Engineer: The target is large ribosomal subunit protein bL21, from the PVC group.

Target sequence: METYAIVTAGGRQFRVTTGMVLDVDRLAEKPGKKVTLGPVLAGRGKGGFEVGRPELKGAKVMAEVVGPVRGKKVISYKFKRRKGYHRKIGHRQDLTRLKITEIKLNGA

Starting binder: QNVKETFEAMLELLKKAKNEDDAKITVSLIVDFLKEVADTDSSFTKEDLKRYKEIIYNALEKKGSPEVIKFFLELIQ

Analyst: The structures and binding effects here are computed estimates that only experiments could confirm.

Engineer: What do E5L, L13V, I25V and F33I do? On the target, these positions touch R53, L41, the I6/Q13/F14 patch and F49, respectively.

Analyst: Predicted affinity decreases sharply, and the pose changes. Binder I33 reaches target I6, A42 and F49, but V13 moves to target Q13, which V25 only grazes. Shortening the hydrophobic side chains may loosen the original fit.

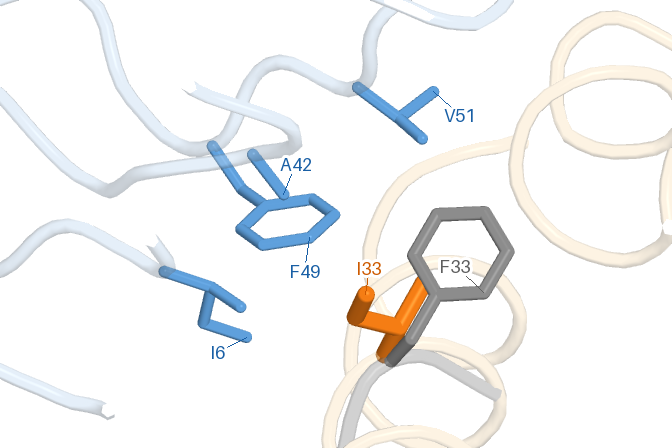
F33I near target I6, A42, F49 and V51, with the old binder overlaid on the new pose (old side chain gray, new orange, target blue). Throughout, dashed lines are the polar contacts of just the one model drawn; the text follows the consensus of the predictions, so the two can differ.

Engineer: Back on the starting design, what about Q1V, I25R, D32G and E36A? Binder Q1 has no steady contact, D32 bonds to target Y4 and R15, and E36 pairs with target R44.

Analyst: They are predicted to be severely damaging, and no reliable pose emerges. Removing both acids while putting a charge against a largely hydrophobic patch is a plausible cause.

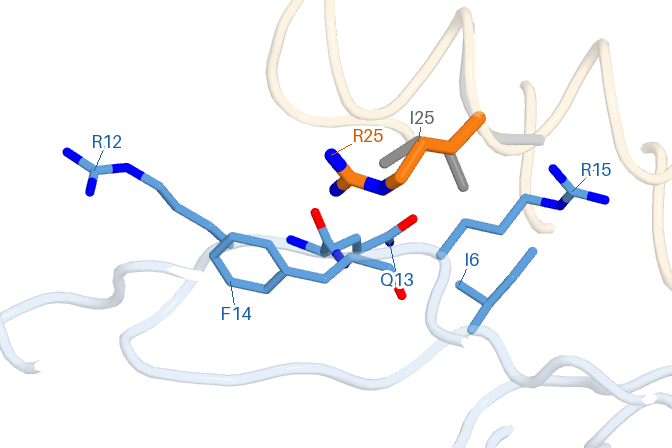
I25R overlaid on the earlier pose, near target I6, Q13 and F14.

Engineer: And L13Q, I25N, L29M and F33L? Binder L29 rests against target Y4, I6 and F49.

Analyst: Predicted affinity decreases greatly. In an altered pose, binder N25 loses contact and M29 takes over its patch. Polar amides at 13 and 25 probably replace hydrophobic packing poorly.

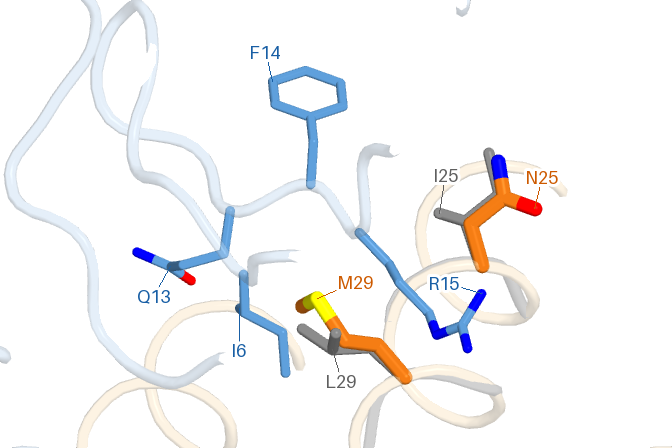
L29M and I25N near target I6, Q13 and F14, with the old binder overlaid on the new pose.

Engineer: How about E5W, T6Q, T26N and D32R? Binder T6 grazes target V51 and R53, and T26 grazes target Q13.

Analyst: This mutant is predicted to be highly damaging. Its pose is uncertain, but arginine at 32 could repel target R15, formerly a salt-bridge partner.

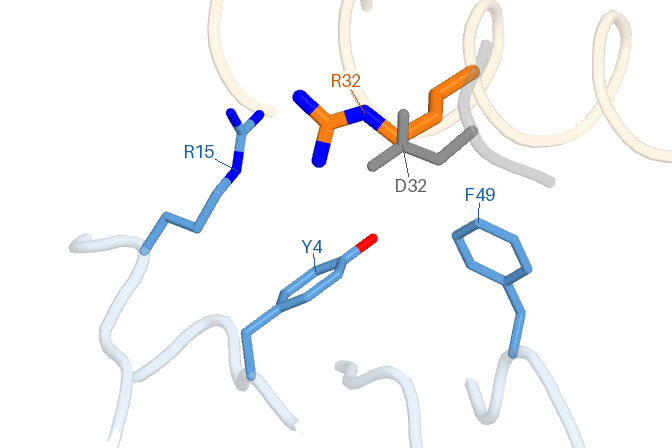
D32R beside target Y4, R15 and F49.

Engineer: What of Q1M, A9Y, F33L and E36D? Binder A9, in the first helix, lies against target V51 and R53.

Analyst: There is a large decrease in predicted affinity. Binder Y9 bonds to the target G52 backbone and D36 keeps the salt bridge, but L13 and D22 lose their packing on target L41 and Q13. The bulky tyrosine may displace the binder.

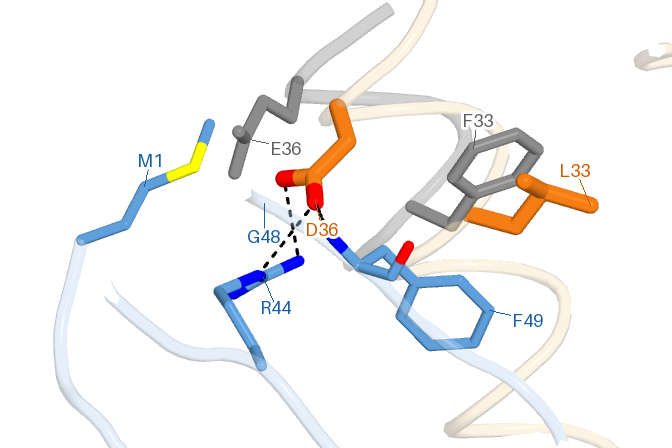
E36D and F33L near target R44 and F49.

Engineer: Take E5Q, D22E, D32F and E36Y. The acids at 32 and 36 both touch target F49 as well as pairing with arginines.

Analyst: Predicted affinity decreases steeply, with no dependable pose. Aromatic rings presumably cannot replace the second helix's charge pairing.

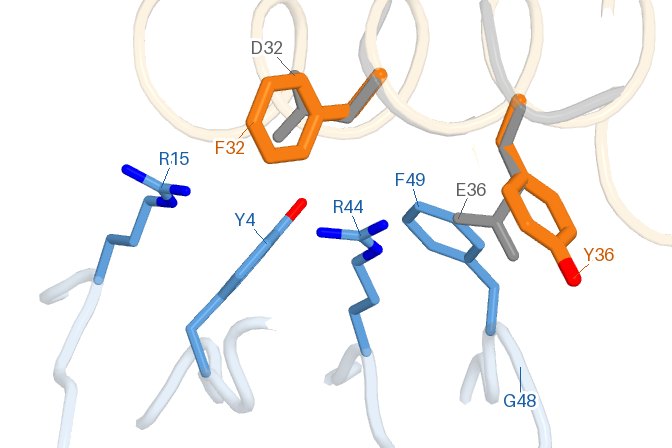
D32F and E36Y overlaid on the earlier pose, near target Y4, R15, R44 and F49.

Engineer: What about T6L, N19R, L29F and K35R? Of these binder residues, only L29 packs firmly, while N19 and K35 have no steady partner.

Analyst: Predicted affinity increases, making this the current lead. Binder F29 keeps target Y4, I6 and F49 and adds A42, G43 and V51. Binder R19 meets target R12 despite their like charges, and E5 loses a hydrogen bond to target R53. Fuller coverage of the hydrophobic strands may help, though no mutation is isolated.

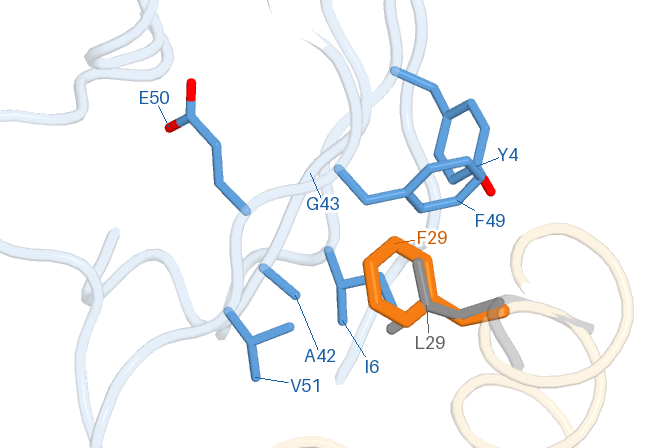
L29F among target Y4, I6, A42, G43, F49 and V51.

Engineer: From that lead, what do K16F, R19E, F29L and D32M do? Binder K16 just brushes target P54.

Analyst: They are predicted to be very damaging. Binder F16 settles against target P54, but E19 loses contact, L29 covers less, and M32 merely leans on target R15. Losing the aspartate's hydrogen bond and salt bridge probably contributes.

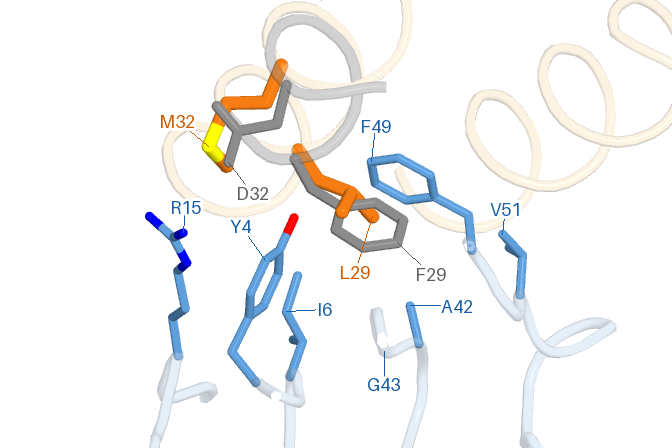
F29L and D32M near target Y4, I6, R15 and F49.

Engineer: And A9E, D22N, F33H and E36F? In the current lead, D22 bonds to the backbone of target Q13.

Analyst: Predicted affinity decreases markedly. Binder N22 preserves that bond and E9 pairs with target R53, while F36 gives up the bridge to target R44. Crowding at 9 or a nonpolar ring at 36 could be responsible.

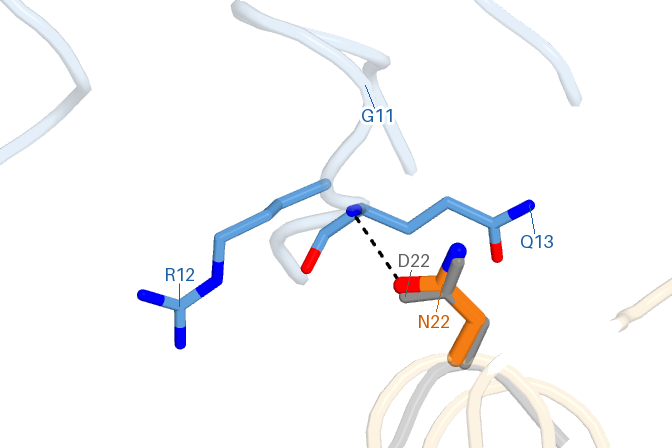
D22N beside target G11, R12 and Q13.

Engineer: How do L13N, K16R, I25M and F33Y fare? Binder L13 still sits on target L41, and I25 on target I6, Q13 and F14.

Analyst: The set is predicted to be strongly damaging. Binder N13 trades its packing for a bond to the target G52 backbone. Binder M25 keeps its patch, but R19 loses its packing and D22 its hydrogen bond, suggesting this end of the interface sits less snugly.

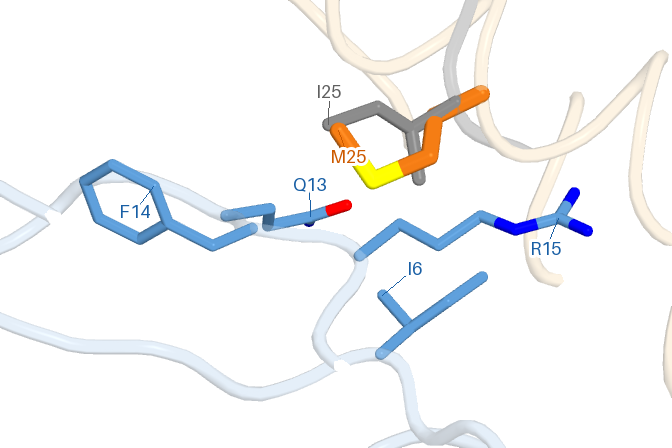
I25M against target I6, Q13, F14 and R15.

Engineer: Consider K16R, D32E, F33V and E36L. The last three positions all touch target F49.

Analyst: Predicted affinity decreases. Binder E32 bridges to both target R15 and R44, yet L36 cannot pair with a charge and M10 loses target F49. Thinner packing around that ring may outweigh the added bridge.

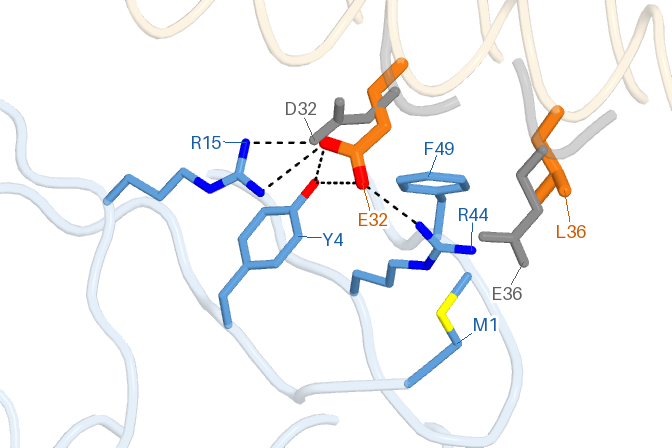
D32E and E36L near target Y4, R15, R44 and F49.

Engineer: What about L6R, S28A, F33H and D39A? Binder L6 skims target F49 and V51, S28 skims target R15, and D39 has no steady contact.

Analyst: They are predicted to be tolerated, without a gain, so the current lead stays. Binder R6 and H33 both lie against target F49, and D32 switches from target R15 to R44. Histidine's ring seems an adequate substitute here.

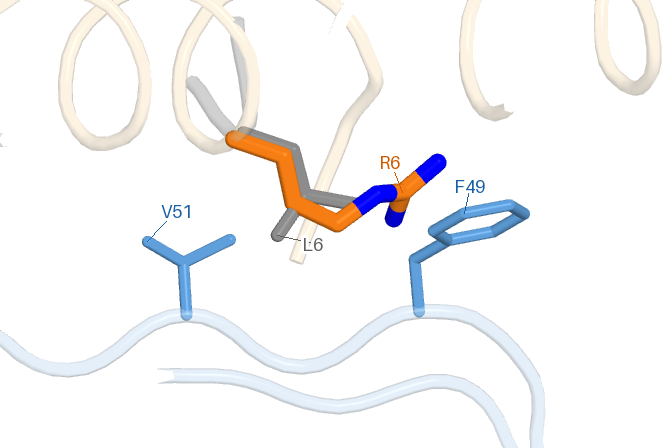
L6R beside target F49 and V51.

Engineer: And L6K, L13Y, D21S and D32E? Binder D21 has no steady partner, while L13 touches target L41.

Analyst: This mutant is predicted to be damaging. Binder Y13 bonds to the target backbone at L41, G52 and P54, and E32 keeps the aspartate's partners, though M10 loses target F49. These contacts don't readily explain the decrease.

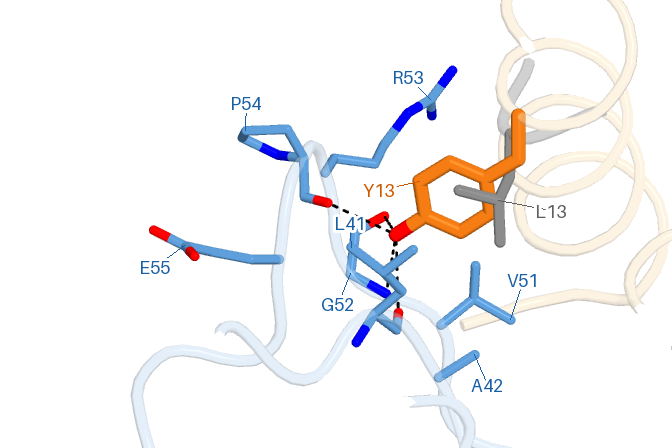
L13Y among target L41, V51, G52 and P54.

Engineer: What happens with M10L, L13M, D22F and F29L? Binder M10 spans target F49 and V51.

Analyst: Predicted affinity decreases. Binder L10 retains only target V51, F22 loses the backbone hydrogen bond, and L29 keeps just target Y4 and F49. These losses may add up.

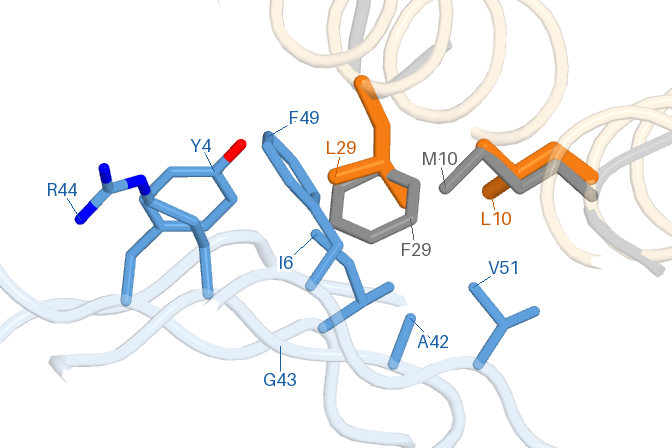
F29L and M10L near target Y4, I6, F49 and V51.

Engineer: How about T26H, E36T, L49Q and E61R? Binder T26 hardly reaches target Q13, E36 pairs with target R44, and the other two, in the third helix, make no steady contact.

Analyst: They are predicted to be advantageous, and all carry forward into the current lead. Binder H26 meets target I6 and hydrogen-bonds to Q13. Binder T36 hydrogen-bonds to target R44, which replaces R15 as the salt-bridge partner of binder D32. Binder L13 also gains target V51 and P54. Histidine may suit its mixed polar and hydrophobic spot, but the gain belongs to the whole set.

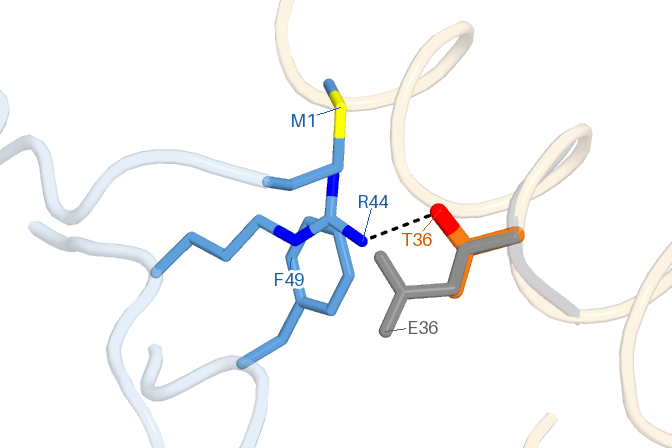
E36T near target M1, R44 and F49.

Engineer: On that lead, what do Q1E, L13T, D22Y and I25D do? Binder D22 and I25 both still touch target Q13.

Analyst: Predicted affinity decreases drastically, and the binder cannot be placed with confidence. An acid facing target I6 and F14 is probably costly, as is a small polar residue at binder position 13.

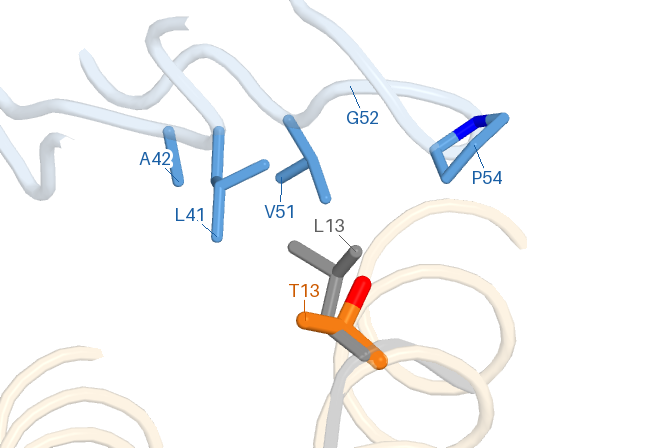
L13T overlaid on the earlier pose, near target L41, V51 and P54.

Engineer: And Q1P, S28E, T36E and K62E? Binder S28 brushes target R15, T36 bonds to target R44, and Q1 and K62 lack steady partners.

Analyst: Predicted affinity is essentially unchanged, so the current lead stands. Binder E28 and E36 form salt bridges with target R15 and R44. Their attraction may only offset the cost of shedding water, and threonine at 36 appears dispensable.

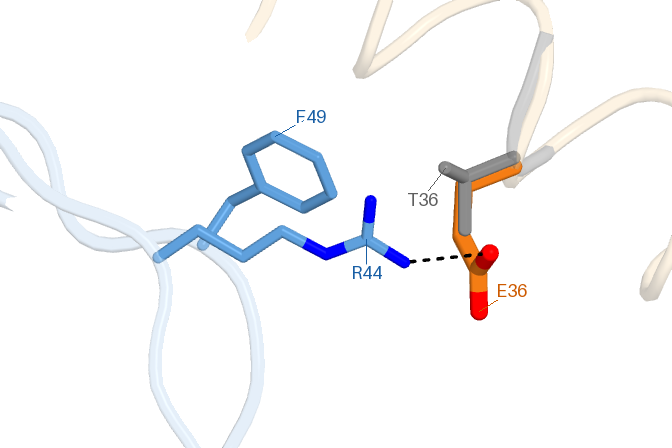
T36E beside target R44 and F49.

Engineer: What of L6V, D22H, F29V and T36K? Binder F29 reaches across the target strands, from Y4 and I6 to F49 and V51.

Analyst: They are predicted to be tolerated, but aren't carried forward. Binder V29 touches only target Y4 and I6, H22 keeps the backbone bond and adds target R12, and K36 lies along target M1 and F49. The new packing may compensate, or the large ring may matter less than its contacts suggest.

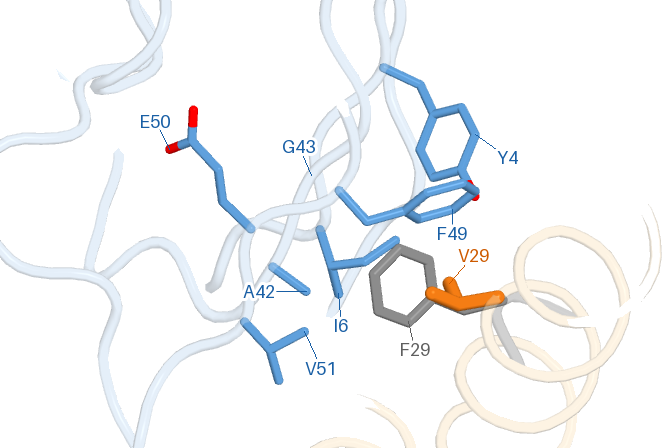
F29V near target Y4, I6, A42, F49 and V51.

Engineer: And Q1P, K16R, D22A and F29L? Binder K16 skims target P54, and D22 holds the target Q13 backbone.

Analyst: Predicted affinity stays about level, and the current lead is retained. Binder A22 touches target Q13 without the hydrogen bond, L29 covers target Y4, I6 and F49, and D21 gains a possibly compensating salt bridge to target R12. The earlier losses involving F29L therefore can't be pinned on it alone.

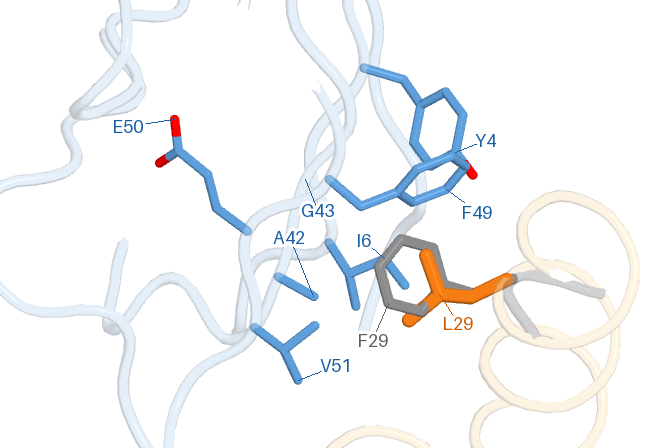
F29L near target Y4, I6, A42, F49 and V51.

Engineer: Which design comes out best overall?

Analyst: The predictions favor the one combining T6L, N19R, L29F and K35R with T26H, E36T, L49Q and E61R, and its interface is modelled with confidence.

Final binder: QNVKELFEAMLELLKKAKREDDAKIHVSFIVDFLRTVADTDSSFTKEDQKRYKEIIYNALRKKGSPEVIKFFLELIQ

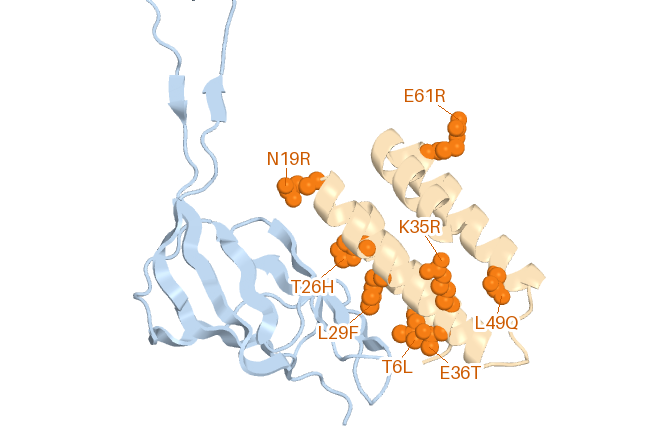
The final complex, with the target pale blue, the binder pale orange and side chains that differ from the start as orange spheres.

Engineer: So what does this target want from a binder?

Analyst: The predictions favor two helices laying hydrophobic side chains across its strands, with polar groups toward its arginines. Because the mutations come in groups, each positional preference is an inference.

In the binder's first helix, that means a small A9 against target V51 and R53, M10 on target F49 and V51, and L13 on target L41. In the second, it means I25 on target I6 and F14, H26 bonding to target Q13, and a hydrophobic residue at 29. Phenylalanine covers most there, though leucine and valine are tolerated in mutants carrying H26. Binder D32 links target Y4 with R15 or R44, and a ring at 33, phenylalanine or histidine, suits target F49. Binder positions 6 and 22 allow more variety, and 36 accepts threonine, glutamate or lysine.

The predictions argue against polar or charged residues at 13 and 25, bulk at 9, and large hydrophobic residues at 36. Every mutant replacing binder L13, I25 or D32 has lower predicted affinity, even when the change is conservative, so those are the residues to preserve first.